The starting design is a 73-residue helical minibinder set against D-aminoacyl-tRNA deacylase from Actinomycetes. All structures and binding outcomes described here are computed, not measured.

Target sequence: MRAVVQRVSSASVTVDGTTVGAIDEPGLLVLVGVTHTDTPAEAARLAAKLWGLRILSGEKSCSDIGAPLLVVSQFTLYGDTRKGRRPTWQAAAPGPVAEPLVEAVCAELRGLGAHVETGVFGADMKVGLTNDGPITLVLEI

Starting sequence: GEEREELIQDIYDEFHILIYGLPISKFEDILAKMLKKYPDNKDIVLEAFAKYAKLSGLSDEEIQRTMDRALRQ

Here is the predicted structure of the unmutated complex.
Amino acid sequence: MRAVVQRVSSASVTVDGTTVGAIDEPGLLVLVGVTHTDTPAEAARLAAKLWGLRILSGEKSCSDIGAPLLVVSQFTLYGDTRKGRRPTWQAAAPGPVAEPLVEAVCAELRGLGAHVETGVFGADMKVGLTNDGPITLVLEI
Amino acid sequence: GEEREELIQDIYDEFHILIYGLPISKFEDILAKMLKKYPDNKDIVLEAFAKYAKLSGLSDEEIQRTMDRALRQ
Repeated sequence: MRAVVQRVSSASVTVDGTTVGAIDEPGLLVLVGVTHTDTPAEAARLAAKLWGLRILSGEKSCSDIGAPLLVVSQFTLYGDTRKGRRPTWQAAAPGPVAEPLVEAVCAELRGLGAHVETGVFGADMKVGLTNDGPITLVLEI
Repeated sequence: GEEREELIQDIYDEFHILIYGLPISKFEDILAKMLKKYPDNKDIVLEAFAKYAKLSGLSDEEIQRTMDRALRQ
């Protein structure tokens, strides 16, 4: 399971011009990619990692200050760019496998006490953010 | 060969993009669309679909029924 995590002062997801998820306070924007071998165990480990990462102001975690997370599925994190100019996507899990695992990340975070906002799985999403740092991390679980 | 394998991979990736976020109940209609898009390569389209559907959790029987229905459209 892969994630790209950005510290944000704000973030939002729009689909067809409608906001479907947003955070308007300091928190994390999280892009999540799922591979074929991922299980609910990877989702739980990612959720715990996200909740406890001390990358907010003052070396605080989301768990320290109750900061929200905006979690968005992004299968292109498993894009293979090593051959030619066109990425391939075969390392990314198909939608019926990926969707419940992205939902499991969100459910695990909510079970830990997080405020979790989401996009719409598989939709043509426009993701807006202000990276406040900047801080960007790539996580491999 | 290598050329056939590359085409299977390209069509698989096209399925991945088109189907991502859709329920399994929509797989037949997307497959039918892809069969019409590539009328000279239907065997390769079916092979790419079967790979995607198997990884999606469909049984061999469900895959065969879906392919049969899509070919009749």

The binder's first helix runs along a target loop containing Thr88, Trp89 and Gln90, and its Glu6 forms a salt bridge with target Lys83. Just past this helix, binder Tyr20 lies against the target's Phe75, Pro94 and Phe121. The second and third helices cover the target's Pro94 and Pro96.

## Variant 1: M34V

Applied to the starting design, M34V strongly disfavors predicted binding. Binder Met34, in helix 2, has no steady target contact, yet with valine the complex cannot be placed reliably. The contacts offer no explanation, although a shorter, branched side chain might disturb the binder's own fold.

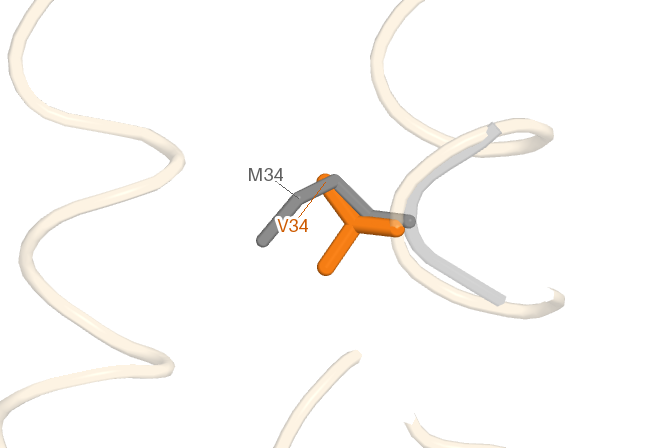
M34V overlaid on the parent's pose, with the old side chain gray, the new one orange, and no target residue (blue in the close-ups) near enough to draw. Each close-up shows one of several predicted models, with close polar atoms joined by dashes; only those that persist from model to model count as bonds in the text.

## Variant 2: H16F

H16F likely favors complex formation by a wide margin. In helix 1, His16 rests on target Ala92 and hydrogen-bonds to the backbone of Ala93. Phenylalanine gives up that bond but packs against both alanines and reaches the target's Phe75 and Trp89. A nonpolar ring appears to suit this hydrophobic patch much better. This variant becomes the parent sequence.

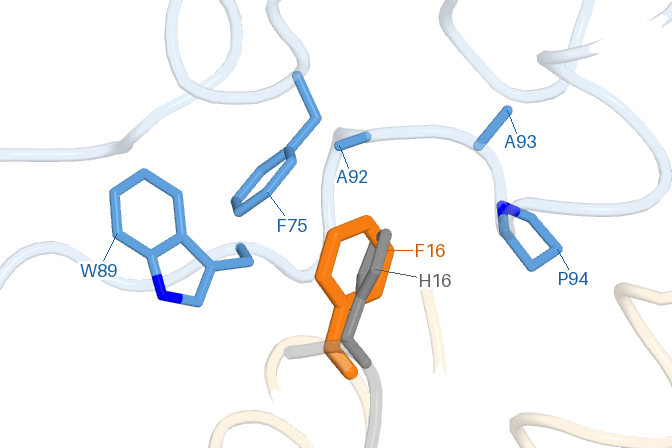
H16F with target Phe75, Trp89, Ala92, Ala93 and Pro94.

## Variant 3: Q9L+D13N

Evaluating Q9L+D13N suggests poorer binding to the target. In the parent, binder Gln9 and Asp13 both hydrogen-bond to target Gln90, and Asp13 also bonds to the Trp89 backbone. Leu9 instead leans on target Thr88, while Asn13 bonds to the Pro87 backbone. Despite new polar contacts elsewhere, losing the hold on Gln90 and the Glu6 salt bridge may account for the decline.

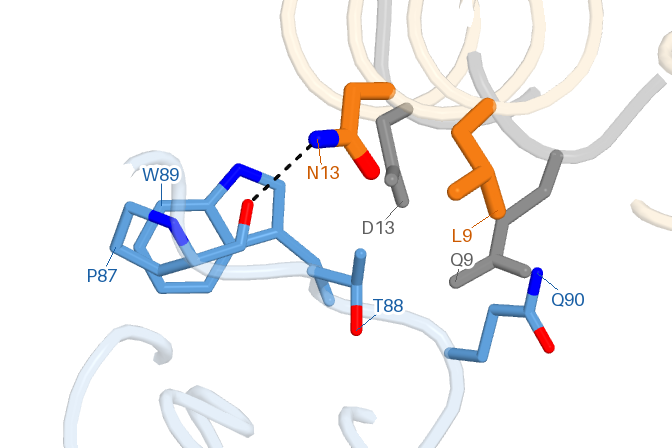
Q9L+D13N with target Pro87, Thr88, Trp89 and Gln90.

## Variant 4: Q9N+Y12F

Consider Q9N+Y12F, which is predicted to hurt binding. The shorter Asn9 keeps a backbone hydrogen bond with target Gln90 but loses the second bond that glutamine makes. Phe12 still lies against Gln90, now without tyrosine's hydroxyl. Either reduction in polar groups or reach could matter, and the pair does not separate them.

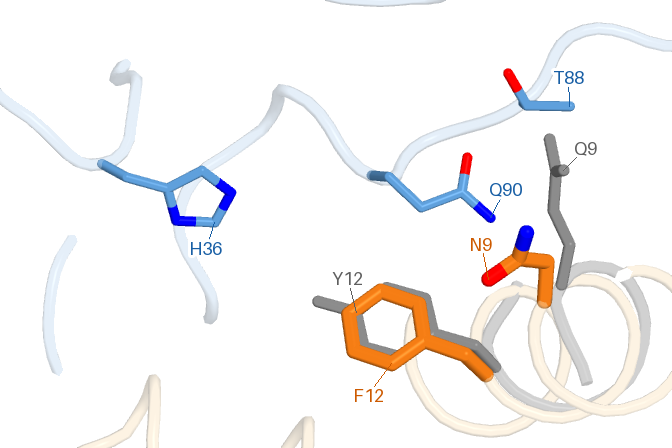
Q9N+Y12F with target His36, Thr88 and Gln90.

## Variant 5: E2D+F16A

In short, E2D+F16A likely gives much worse binding. Binder position 2 has no lasting target contact with either acid. Ala16, however, loses all the packing that phenylalanine makes with target Phe75, Trp89, Ala92 and Ala93. Read alongside variant 2, the emptied patch is the more probable cause.

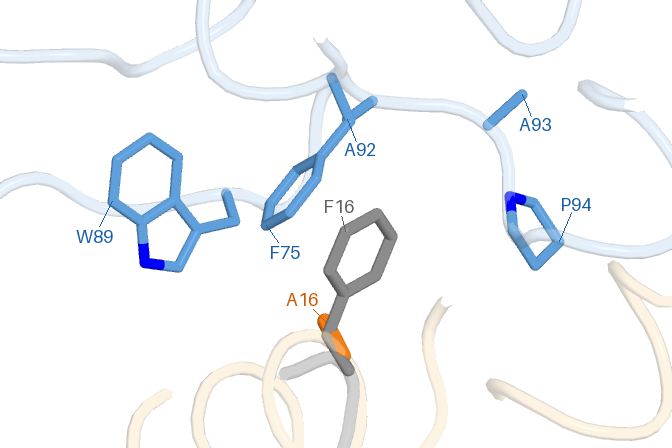
F16A with target Phe75, Trp89, Ala92, Ala93 and Pro94.

## Variant 6: Q9N+I19G

Applied to the parent sequence, Q9N+I19G favors predicted binding. Asn9 again retains its packing and backbone bond with target Gln90, while neither Ile19 nor Gly19 steadily touches the target. Binder Ile17 gains contact with target Phe75, and binder Tyr52 loses its bond to the Gly95 backbone. Glycine might let the end of helix 1 settle differently, but neither mutation is tested alone. Both are carried into the new parent sequence.

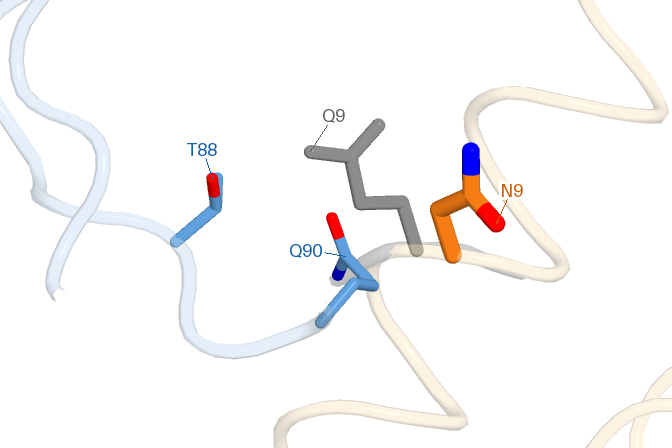
Q9N with target Thr88 and Gln90.

## Variant 7: D13H

D13H likely disfavors complex formation. Binder Asp13 packs against target Thr88 and Trp89 and hydrogen-bonds to Gln90 and the Trp89 backbone. Histidine engages only Trp89, and binder Glu6 and Asn9 lose their contacts too. The compact carboxylate seems to hold this stretch of helix against the loop better than a bulkier ring can.

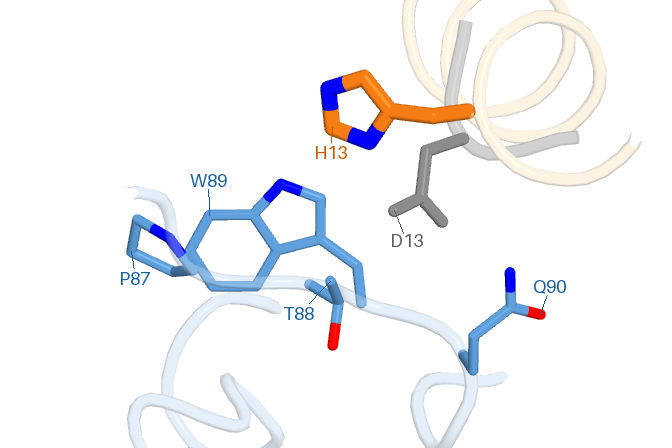
D13H with target Pro87, Thr88, Trp89 and Gln90.

## Variant 8: F16V+I17E

Modelling F16V+I17E suggests weaker binding. Val16 still touches target Phe75 and Trp89 but no longer reaches Ala92, Ala93 or Pro94. Glu17 gains a hydrogen bond to Trp89 and loses isoleucine's contact with Phe75. Both the smaller side chain and the added charge plausibly fit this nonpolar surface less well.

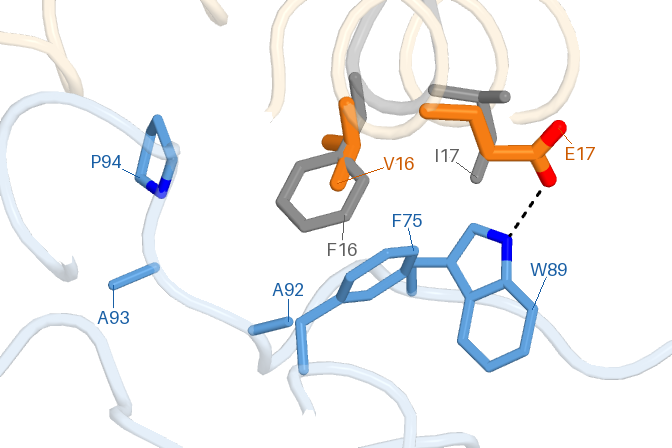
F16V+I17E with target Phe75, Trp89, Ala92, Ala93 and Pro94.

## Variant 9: Y12T+G21W

Take Y12T+G21W, which is expected to hurt binding severely. Thr12 remains against target Gln90. In the binder's loop, Gly21 only grazes target Phe121 and Gly122, whereas tryptophan packs against both and against Phe75. Meanwhile binder Phe16 loses Phe75, and the Glu6 salt bridge disappears. The added surface may come at the price of shifting helix 1, though either mutation could be responsible.

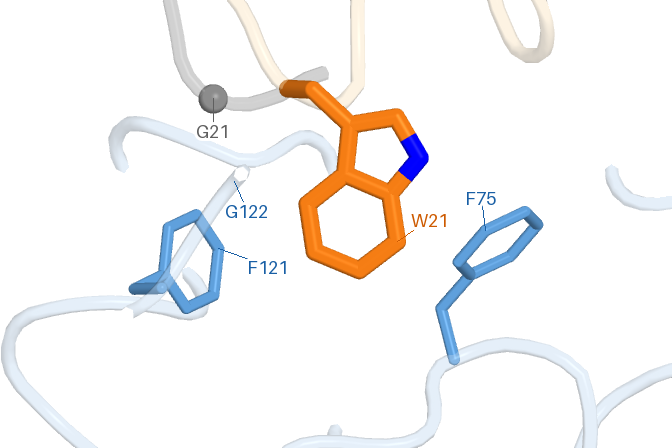
G21W with target Phe75, Phe121 and Gly122.

## Variant 10: S56I

The verdict on S56I is likely much worse binding. Ser56, in binder helix 3, sits against target Pro96, and isoleucine touches Pro94 as well. The extra contact does not explain the loss, but a bulky, branched side chain may crowd this close approach.

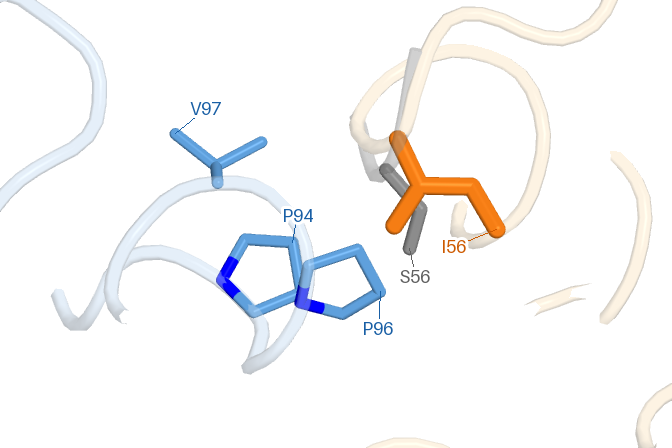
S56I with target Pro94, Pro96 and Val97.

## Variant 11: L55A

Applied to the parent sequence, L55A is predicted to be roughly binding-neutral. Leu55, in helix 3, touches target His36 and Pro94. Alanine keeps only Pro94, which neighboring binder Ser56 now also contacts. The reach to His36 thus appears dispensable. With no clear gain, the parent keeps leucine.

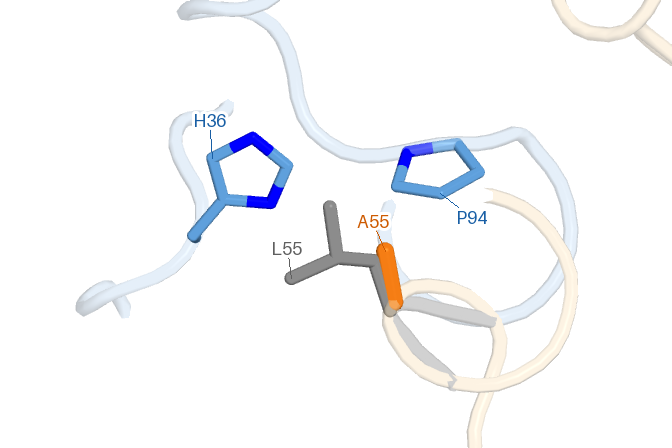
L55A with target His36 and Pro94.

## Variant 12: D13S+I24M

D13S+I24M likely works against complex formation. Ser13 merely brushes target Gln90, forfeiting aspartate's hydrogen bonds and packing. In helix 2, Met24 rests on target Pro96 as isoleucine does. The larger change in contacts points to position 13, although methionine may contribute.

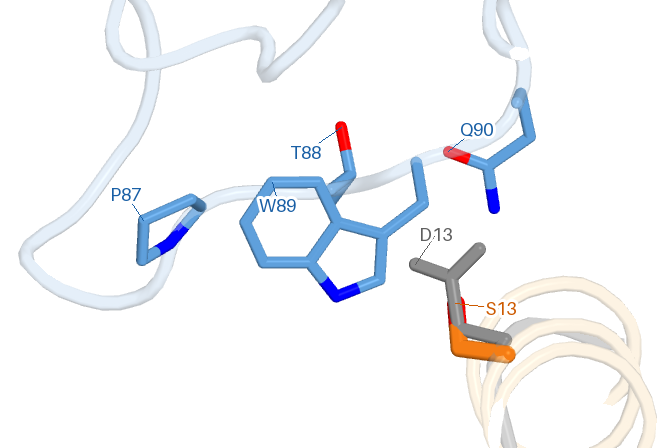
D13S with target Pro87, Thr88, Trp89 and Gln90.

## Variant 13: Y12T+F27Y

Evaluating Y12T+F27Y suggests far poorer binding. Binder position 27 lies only lightly against the target's prolines with either ring, and Thr12 stays on target Gln90. As in variant 9, binder Phe16 leaves target Phe75, Asn9 loses its packing on Gln90, and the Glu6 salt bridge breaks. This recurring pattern implicates the shared Y12T mutation without isolating it.

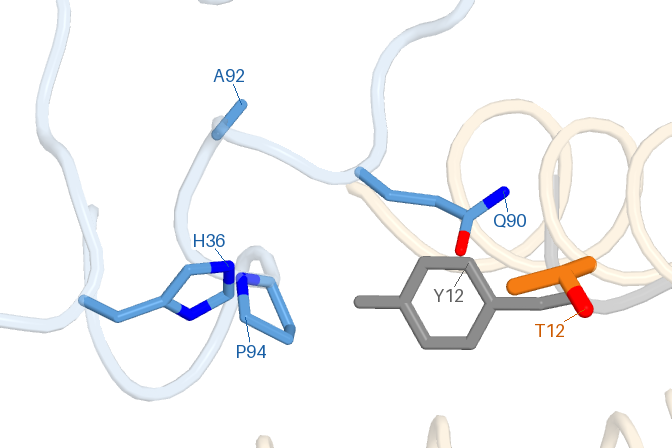
Y12T with target His36, Gln90, Ala92 and Pro94.

## Variant 14: D13A

Now consider D13A, which is predicted to weaken binding. Alanine keeps none of aspartate's steady contacts with the target loop. The Glu6 salt bridge, Asn9's backbone bond and Ile17's packing on target Trp89 also go. This single mutation supports the inference that Asp13 steadies its neighbors along helix 1.

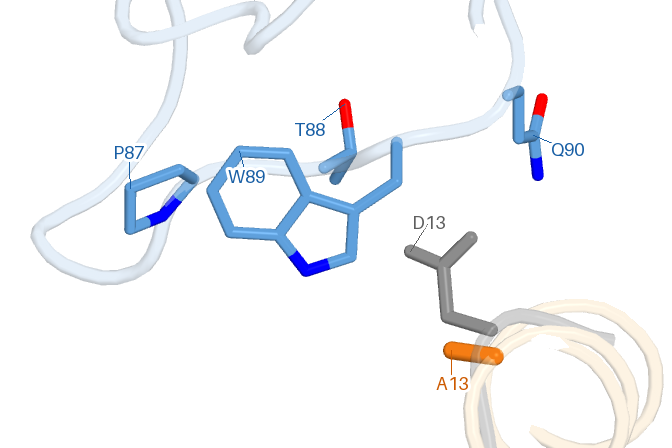
D13A with target Pro87, Thr88, Trp89 and Gln90.

## Variant 15: N9Y+Y12W

In brief, N9Y+Y12W likely gives worse binding. Tyr9 preserves asparagine's contacts with target Gln90, and Trp12 extends beyond Gln90 to His36 and Trp89. Binder Phe16, however, loses target Ala93. The two larger rings may nudge it out of place, but the contacts give no clear explanation.

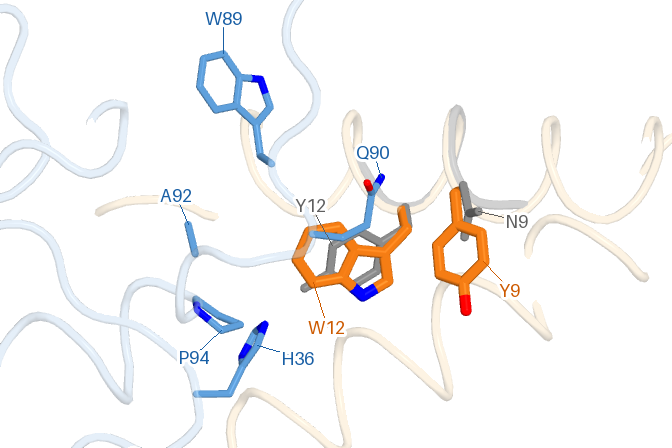
N9Y+Y12W with target His36, Trp89, Gln90, Ala92 and Pro94.

## Variant 16: N9V+S56D

Applied to the parent sequence, N9V+S56D strongly disfavors predicted binding. Val9 packs against target Thr88 and Gln90 but lacks the backbone bond. Asp56 puts a charge against target Pro94 and Pro96, while binder Ile24 and Leu55 lose their contacts with these prolines. As with S56I, outgrowing serine may be costly, though valine could share the blame.

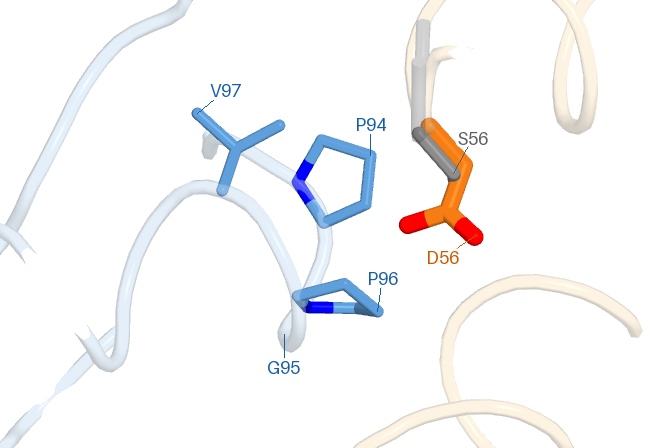
S56D with target Pro94, Gly95, Pro96 and Val97.

## The best design and what the target wants

The best design is variant 6, which carries Q9N+H16F+I19G. Its modelled interface is confident, and its predicted binding is far better than that of the starting design.

Final sequence: GEEREELINDIYDEFFILGYGLPISKFEDILAKMLKKYPDNKDIVLEAFAKYAKLSGLSDEEIQRTMDRALRQ

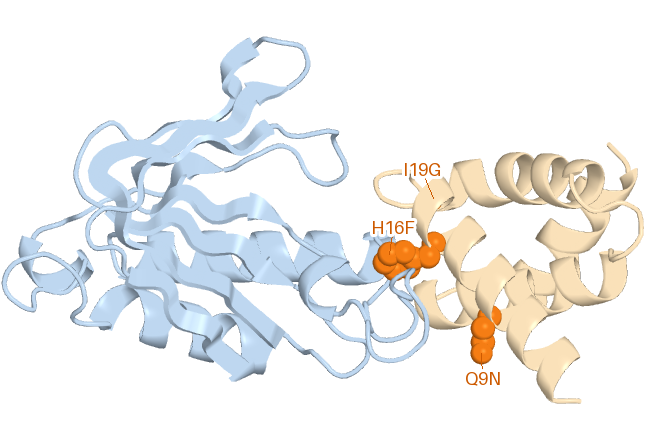
The final complex, with the target pale blue, the binder pale orange, and side chains that differ from the start as orange spheres.

The predictions most clearly favor a large nonpolar ring at binder position 16, covering target Phe75, Trp89 and Ala92 through Pro94. Binder Ile17 and Tyr20 extend this hydrophobic surface, although Tyr20 is never varied. Along the target loop, they favor aspartate at position 13, hydrogen-bonded to Gln90 and the Trp89 backbone, supported by an amide at 9, tyrosine at 12 and the Glu6 salt bridge to target Lys83.

Beside target Pro96, the predictions favor a small, uncharged residue at binder position 56, while position 55 tolerates alanine. They argue against shrinking Phe16 or Tyr12, replacing Asp13, adding bulk or charge at 56, and putting valine in place of Met34, even though it lies away from the interface.